A surface that mixes greasy side chains with positive charges poses an awkward problem: a binder must cover the former without stranding the latter away from water or a partner. The bacterial UPF0102 protein Sulba_0188 presents such a site, a helix and nearby loops where leucines and aromatic rings lie among lysines and an arginine. All structures and outcomes described here were computed, not measured.

Target sequence: MSVKIGKEAEERACAYLEDEGYAILERNFYSKFGEIDVIALKESTLHFCEVKYSKRYDPIVRITPAKMQKIIKTIHYYLLTHKTRYDYQMDAILITNEKIEIIKNISY

Starting design, a 74-residue helical minibinder: RTPFQRLAEEEFESDEEFARARERYSEEIREYLKREFGGGRPVSEEDKEEIDEFIEDQFAILREQARRERRRRQ

Predicted structure:
């Protein structure tokens, strides 16, 4: 994904989340273990979101085991360094030219 | 709350206190991460090595946090 398209998809994802009642806490959170595209809070639950852009709608979220491990490590790094007490879940945000959809609980 | 978060909430007056707390949480943390990485399925030997390395990194973070908190209280 080009840098410009990725930034536009991320901006659309954040705007959609805010419209759905989420508070955006972080964008592009990096650690030595990996990265998280968006971290948002809603109803006392942290949502660690991966933004997926596709020109064509594809409701199947595919994350390799290696990438999943990096995301899990980065989530726990965030939880530790921010001393949060919220529950959390991992979500995907699917973005096409036509629509945006949140796929909840994409972890195992 | 994860076992890392529970450990992070304790106060420590020394590195020795931290080391004892780390020991108390060690098995629970390992089992917790096996479940997180494997989704309830057995993890590979490579994954176990990744988990152990990650645990050491997390404990180093916690130890430094505890040291900073002690310095602030003095």
């Amino acid at each position: 994904m080009s840098v410009k398209i990725g930034k536009e998809a991320e901006e659309r994802a954040c705007a959609y989340l805010e419209d759905e009642g989420y508070a955006i806490l972080e964008r592009n959170f990096y650690s030595k273990f990996g990265e998280i595209d968006v971290i948002a809070l809603k109803e006392s639950t942290l949502h660690f979101c991966e933004v997926k852009y596709s020109k064509r709608y594809d409701p199947i979220v595919r994350i390799t085991p290696a990438k999943m491990q990096k995301i899990i490590k980065t989530i726990h790094y965030y939880l530790l360094t921010h001393k949060t007490r919220y529950d959390y879940q991992m979500d995907a945000i699917l973005i096409t030219n036509e629509k945006i959809e949140i796929i909840k609980n994409i972890s195992y | 709350r994860t076992p890392f978060q529970r450990l992070a909430e304790e106060e420590f007056e020394s590195d020795e206190e931290f080391a004892r707390a780390r020991e108390r949480y060690s098995e629970e943390i390992r089992e917790y991460l096996k479940r997180e990485f494997g989704g309830g399925r057995p993890v590979s030997e490579e994954d176990k090595e990744e988990i152990d390395e990650f645990i050491e990194d997390q404990f180093a973070i916690l130890r430094e946090q505890a040291r900073r908190e002690r310095r602030r209280r003095q």

Each step mutated the incumbent, the best binder so far, and was judged against it.

The first step was A8G, in helix 1, where the alanine grazed the target's L80. The predicted association was favored over that of the starting design, and the mutation was kept. Glycine made no lasting contact with the target, so the contacts did not explain the gain.

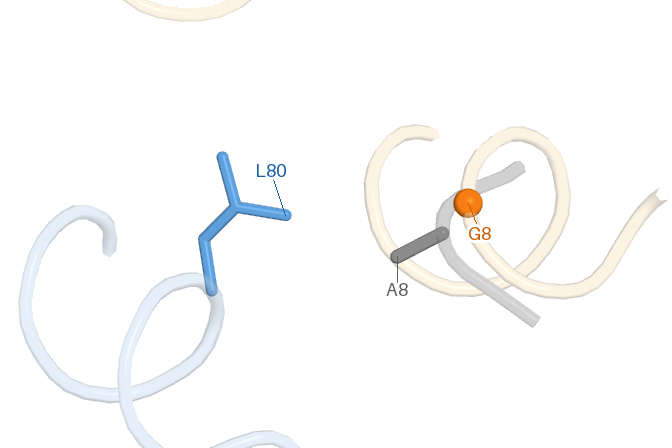
A8G near target L80, with the old side chain gray, the new one orange and target residues blue. The close-ups each come from a single predicted structure, whose polar contacts are dashed; a bond that most other predictions lack is treated as absent in the text.

Next came F37Y in helix 2, with E50D and Q65R in helix 3. F37 had rested against the target's Q69, I72 and K73, E50 had formed a salt bridge with that lysine, and Q65 had hydrogen-bonded to the backbone of target L80. The trio was a predicted gain for binding and joined the incumbent. Y37 retained Q69 and I72, D50 kept the salt bridge, and R65 kept the backbone bond while lying against target K83, despite their like charges. Binder E36 also replaced Y32 as hydrogen-bond partner to target H76. No single mutation could be credited.

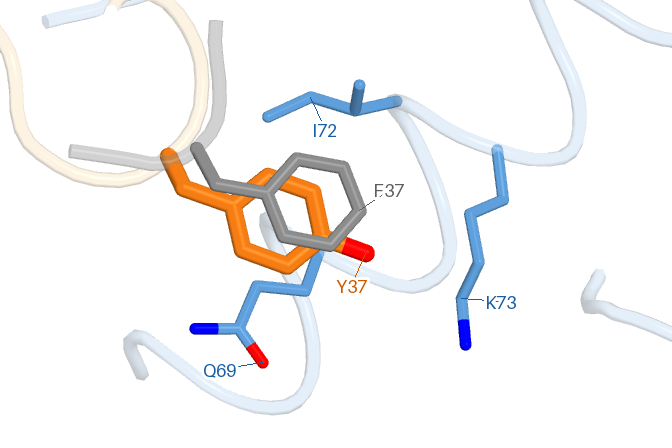
F37Y with target Q69, I72 and K73.

F54D changed a helix 3 ring that lay against the target's F33, K73 and H76. The computed outcome was a steep decline. No reliable bound arrangement emerged; plausibly, a small charged group could not replace a broad nonpolar face.

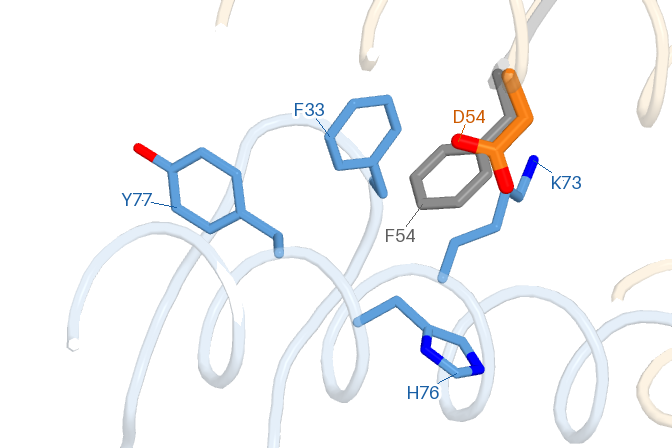
F54D overlaid on the earlier pose, with target F33, K73, H76 and Y77.

D57N neutralized a helix 3 aspartate that paired with target K32 and touched target F33. Modelling suggested that it strongly disfavored complex formation, and the binder could not be placed with confidence. Asparagine is nearly the same shape as aspartate, which pointed to the lost charge as the cause.

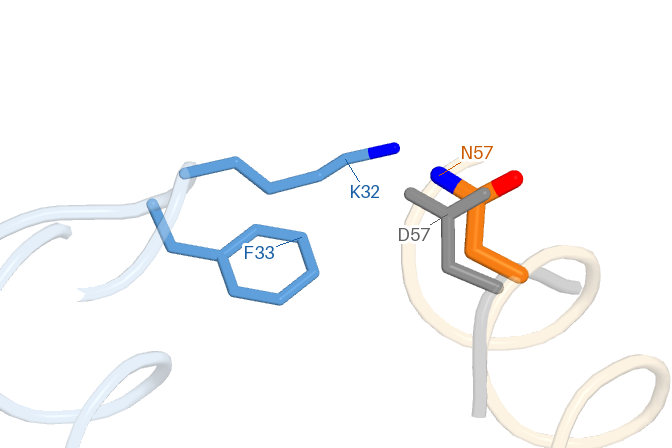
D57N overlaid on the earlier pose, with target K32 and F33.

The next step combined R1W, F4I and F54S. At the binder's tip, R1 sat near the like-charged target R85; F4, in helix 1, brushed target H76 and L80; and F54 covered target F33, K73 and H76. With these mutations, predicted affinity fell sharply. W1 lay against R85 and I4 against H76, L79 and L80, but S54 only skimmed H76, and binder Y32 and E36 no longer packed against that histidine. Losing the ring at 54 was the natural suspect, though this step did not isolate it.

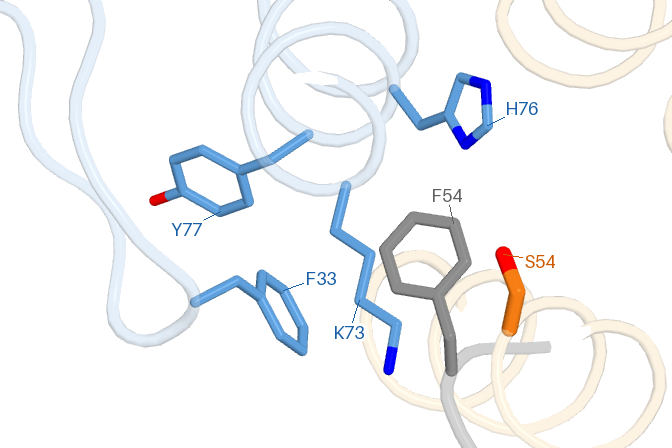
F54S with target F33, K73, H76 and Y77.

L33K replaced a helix 2 leucine in slight contact with the target's I72 and H76. The modelled association was heavily disfavored relative to the incumbent, with no dependable binding geometry. So light a contact hardly explained this. The leucine may have supported the binder's own core, or lysine may have been unwelcome near a positive surface.

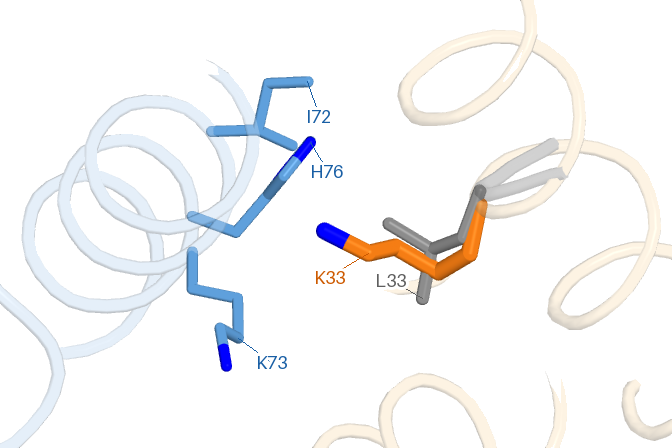
L33K overlaid on the earlier pose, with target I72, K73 and H76.

E36V altered a helix 2 glutamate that leaned on target I72 and H76 and hydrogen-bonded to H76 and Y88. This was a predicted loss for binding. Valine kept only I72, although binder Y32 regained its bond to H76. The position apparently needed reach and a hydrogen-bond acceptor, and valine has neither.

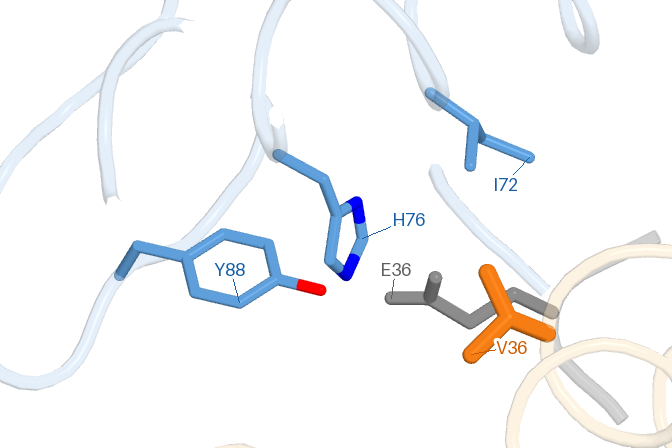
E36V with target I72, H76 and Y88.

R1N, E36R and D47E were then made together. R1 had neighbored target R85, E36 had engaged target I72, H76 and Y88, and D47, in helix 3, had hydrogen-bonded to target Q69. The computed result was a severe decline, without a trustworthy model of the complex. Replacing the acceptor at 36 with a bulky positive donor was a plausible cause, but the other mutations could have contributed.

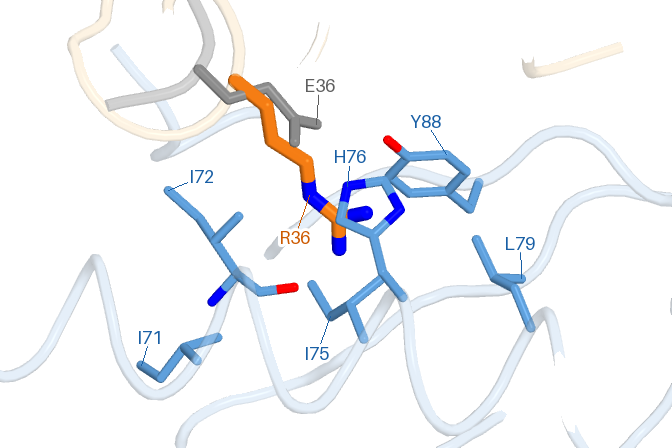
E36R overlaid on the earlier pose, with target I71, I72, I75, H76, L79 and Y88.

F4I was next tried alone, replacing the ring that brushed target H76 and L80. By prediction, it left complex formation essentially unaffected, and the incumbent stayed. Isoleucine sat more fully against both residues, and binder Q5 gained contacts with target L79 and Y86, but binder I61 and L62 slipped off L80. The gains and losses seemed to cancel.

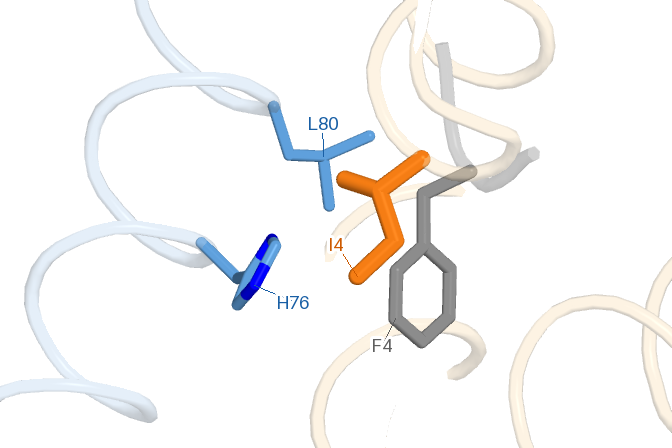
F4I with target H76 and L80.

I61D put a charge in helix 3, where isoleucine had rested on the target's Y77 and L80. Predicted affinity rose, and this variant became the incumbent. The aspartate only grazed target K32 and Y77. Elsewhere, binder Q5 reached target L79 and the Y86 backbone, and binder L7 settled on L80, while D57 lost its salt bridge and both E36 and F54 lost a contact with target H76. Extra negative charge near the lysine may have helped, as may the shift in packing.

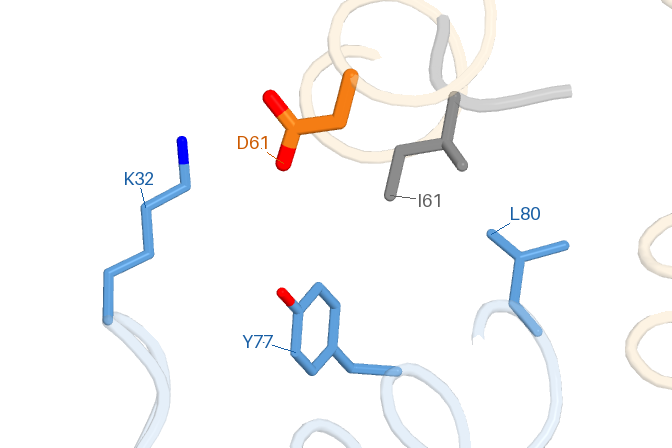
I61D with target K32, Y77 and L80.

D50Y replaced the aspartate paired with target K73. Its predicted association was much weaker than the incumbent's. Tyrosine lay against target Q69 and K73 and hydrogen-bonded to the lysine, but the salt bridge was gone. Binder D47 also lost its bond to Q69, and E36 its packing on target I72 and H76. The bulky neutral ring probably both gave up a useful charge and unsettled its neighbors.

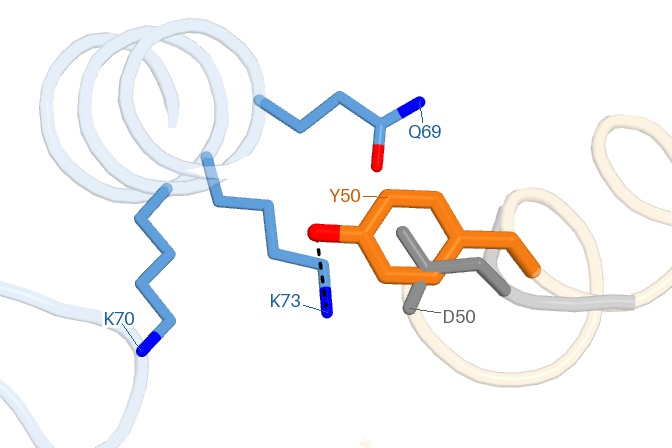
D50Y with target Q69, K70 and K73.

F54I exchanged the ring, now resting on target F33 and K73, for a branched hydrocarbon. It was a large predicted loss, and no convincing bound structure appeared. Taken with the aspartate and serine variants, this suggested that greasiness alone was insufficient and that the pocket needed phenylalanine's size and flat shape.

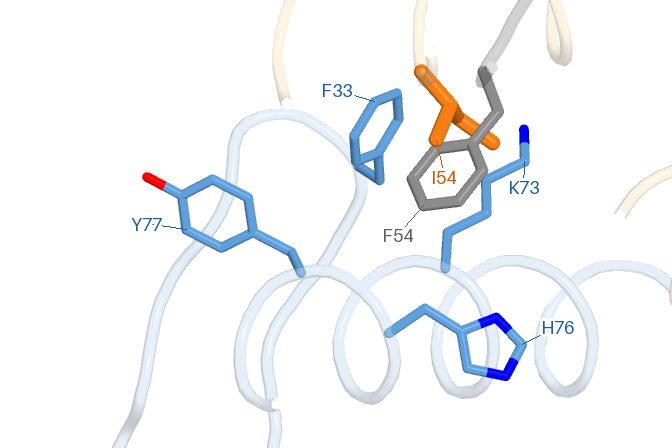
F54I with target F33, K73, H76 and Y77.

Y32E removed a helix 2 tyrosine that lay against target H76 and hydrogen-bonded to both H76 and Y88. The modelled outcome was a sharp decline, leaving the binder's placement uncertain. Glutamate can accept hydrogen bonds, but it probably could not stand in for the ring, and it added a negative charge close to the binder's own E36.

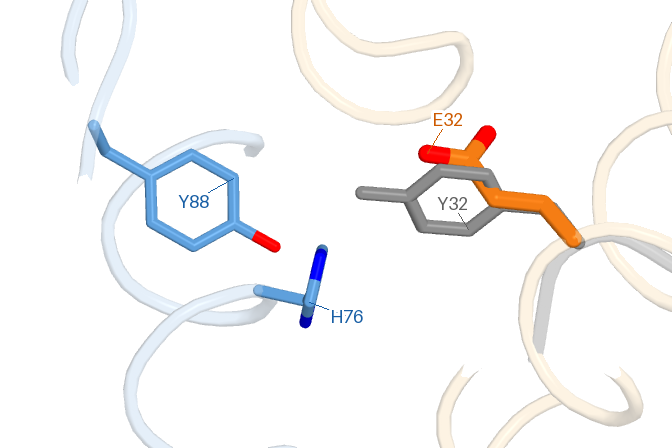
Y32E overlaid on the earlier pose, with target H76 and Y88.

Another step joined E9D, E11P and L62F. E9, in helix 1, formed a salt bridge with target R85; E11, in the following loop, grazed target K83; and L62, in helix 3, lightly touched target L80. The combination was predicted to disfavor complex formation. D9 kept the bridge and F62 packed against L80, while P11 made no persistent contact. These contacts offered little explanation, though proline might have strained the loop.

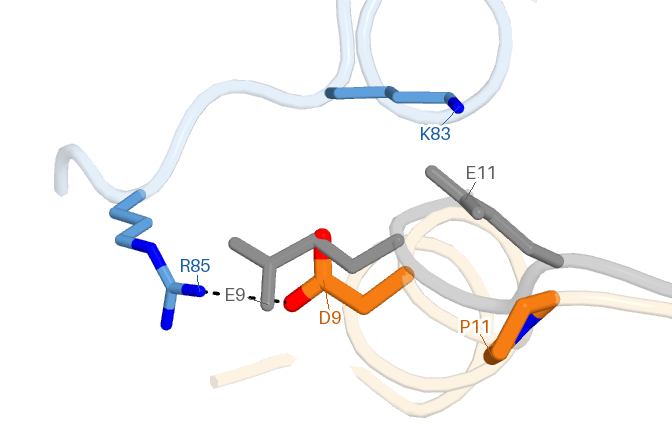
E9D and E11P with target K83 and R85.

Q58M changed a helix 3 glutamine that lay against the target's F33 and L80. Computed affinity rose, and the mutation was carried forward. Methionine kept only L80, but binder D61 now touched and hydrogen-bonded to target Y77, and E36 again took over from Y32 in bonding to target H76. A flexible nonpolar chain likely suited the leucine better than an amide did.

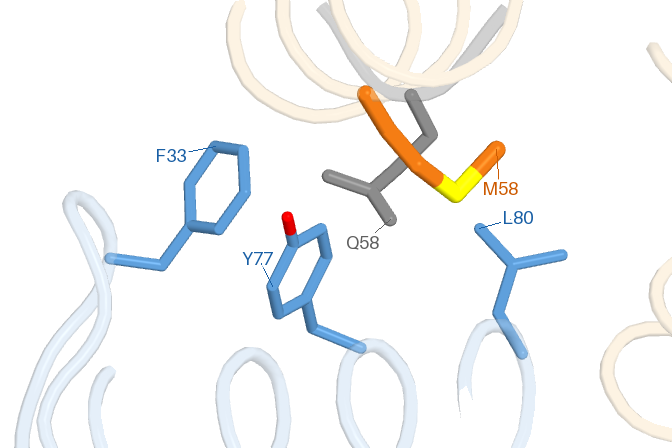
Q58M with target F33, Y77 and L80.

R1E reversed the charge of the terminal residue, which lay against the like-charged target R85. The predicted association was on par with the incumbent's, so the mutation was not kept. E1 formed a salt bridge with R85, but binder E9 lost its own. The arginine had apparently just changed partners.

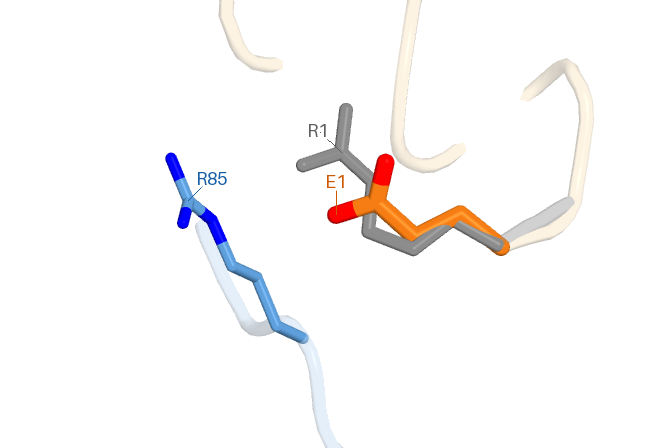
R1E with target R85.

The best design overall carried A8G, F37Y, E50D, Q58M, I61D and Q65R. It was predicted to bind far better than the starting design, with a confidently modelled interface.

Final sequence: RTPFQRLGEEEFESDEEFARARERYSEEIREYLKREYGGGRPVSEEDKEDIDEFIEDMFADLRERARRERRRRQ

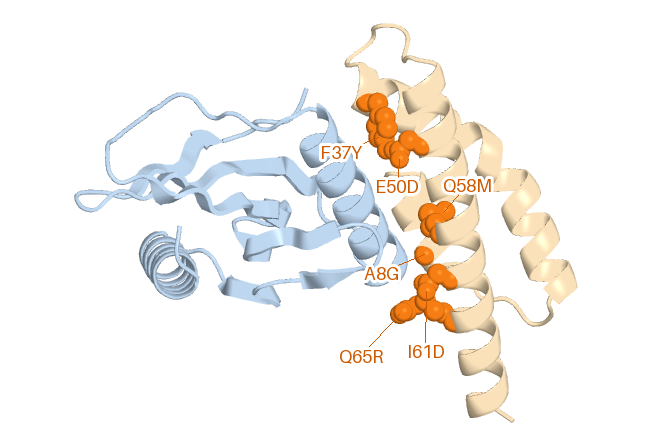
The final complex, with the target pale blue, the binder pale orange and side chains that differ from the start as orange spheres.

For this target, the predictions favored a nonpolar and aromatic center flanked by acidic groups. Binder position 54 needed phenylalanine against target F33 and K73. At target H76 and Y88, the preferred pair was tyrosine at 32 and a long hydrogen-bond acceptor, glutamate, at 36, with leucine beside them at 33. Target L80 suited nonpolar cover, notably methionine at 58.

Around that center, the models favored an acid at 50 for target K73, aspartate at 57 near target K32 and F33, and aspartate at 61 beside target Y77. Positions 1 and 4 each tolerated a substitution without benefit. They argued against shrinking or charging the ring at 54, removing the ring at 32, placing lysine at 33, and replacing the acids at 36, 50 or 57 with the neutral residues tried. New contacts often came at the expense of old ones, so a mutation was best judged across the whole interface.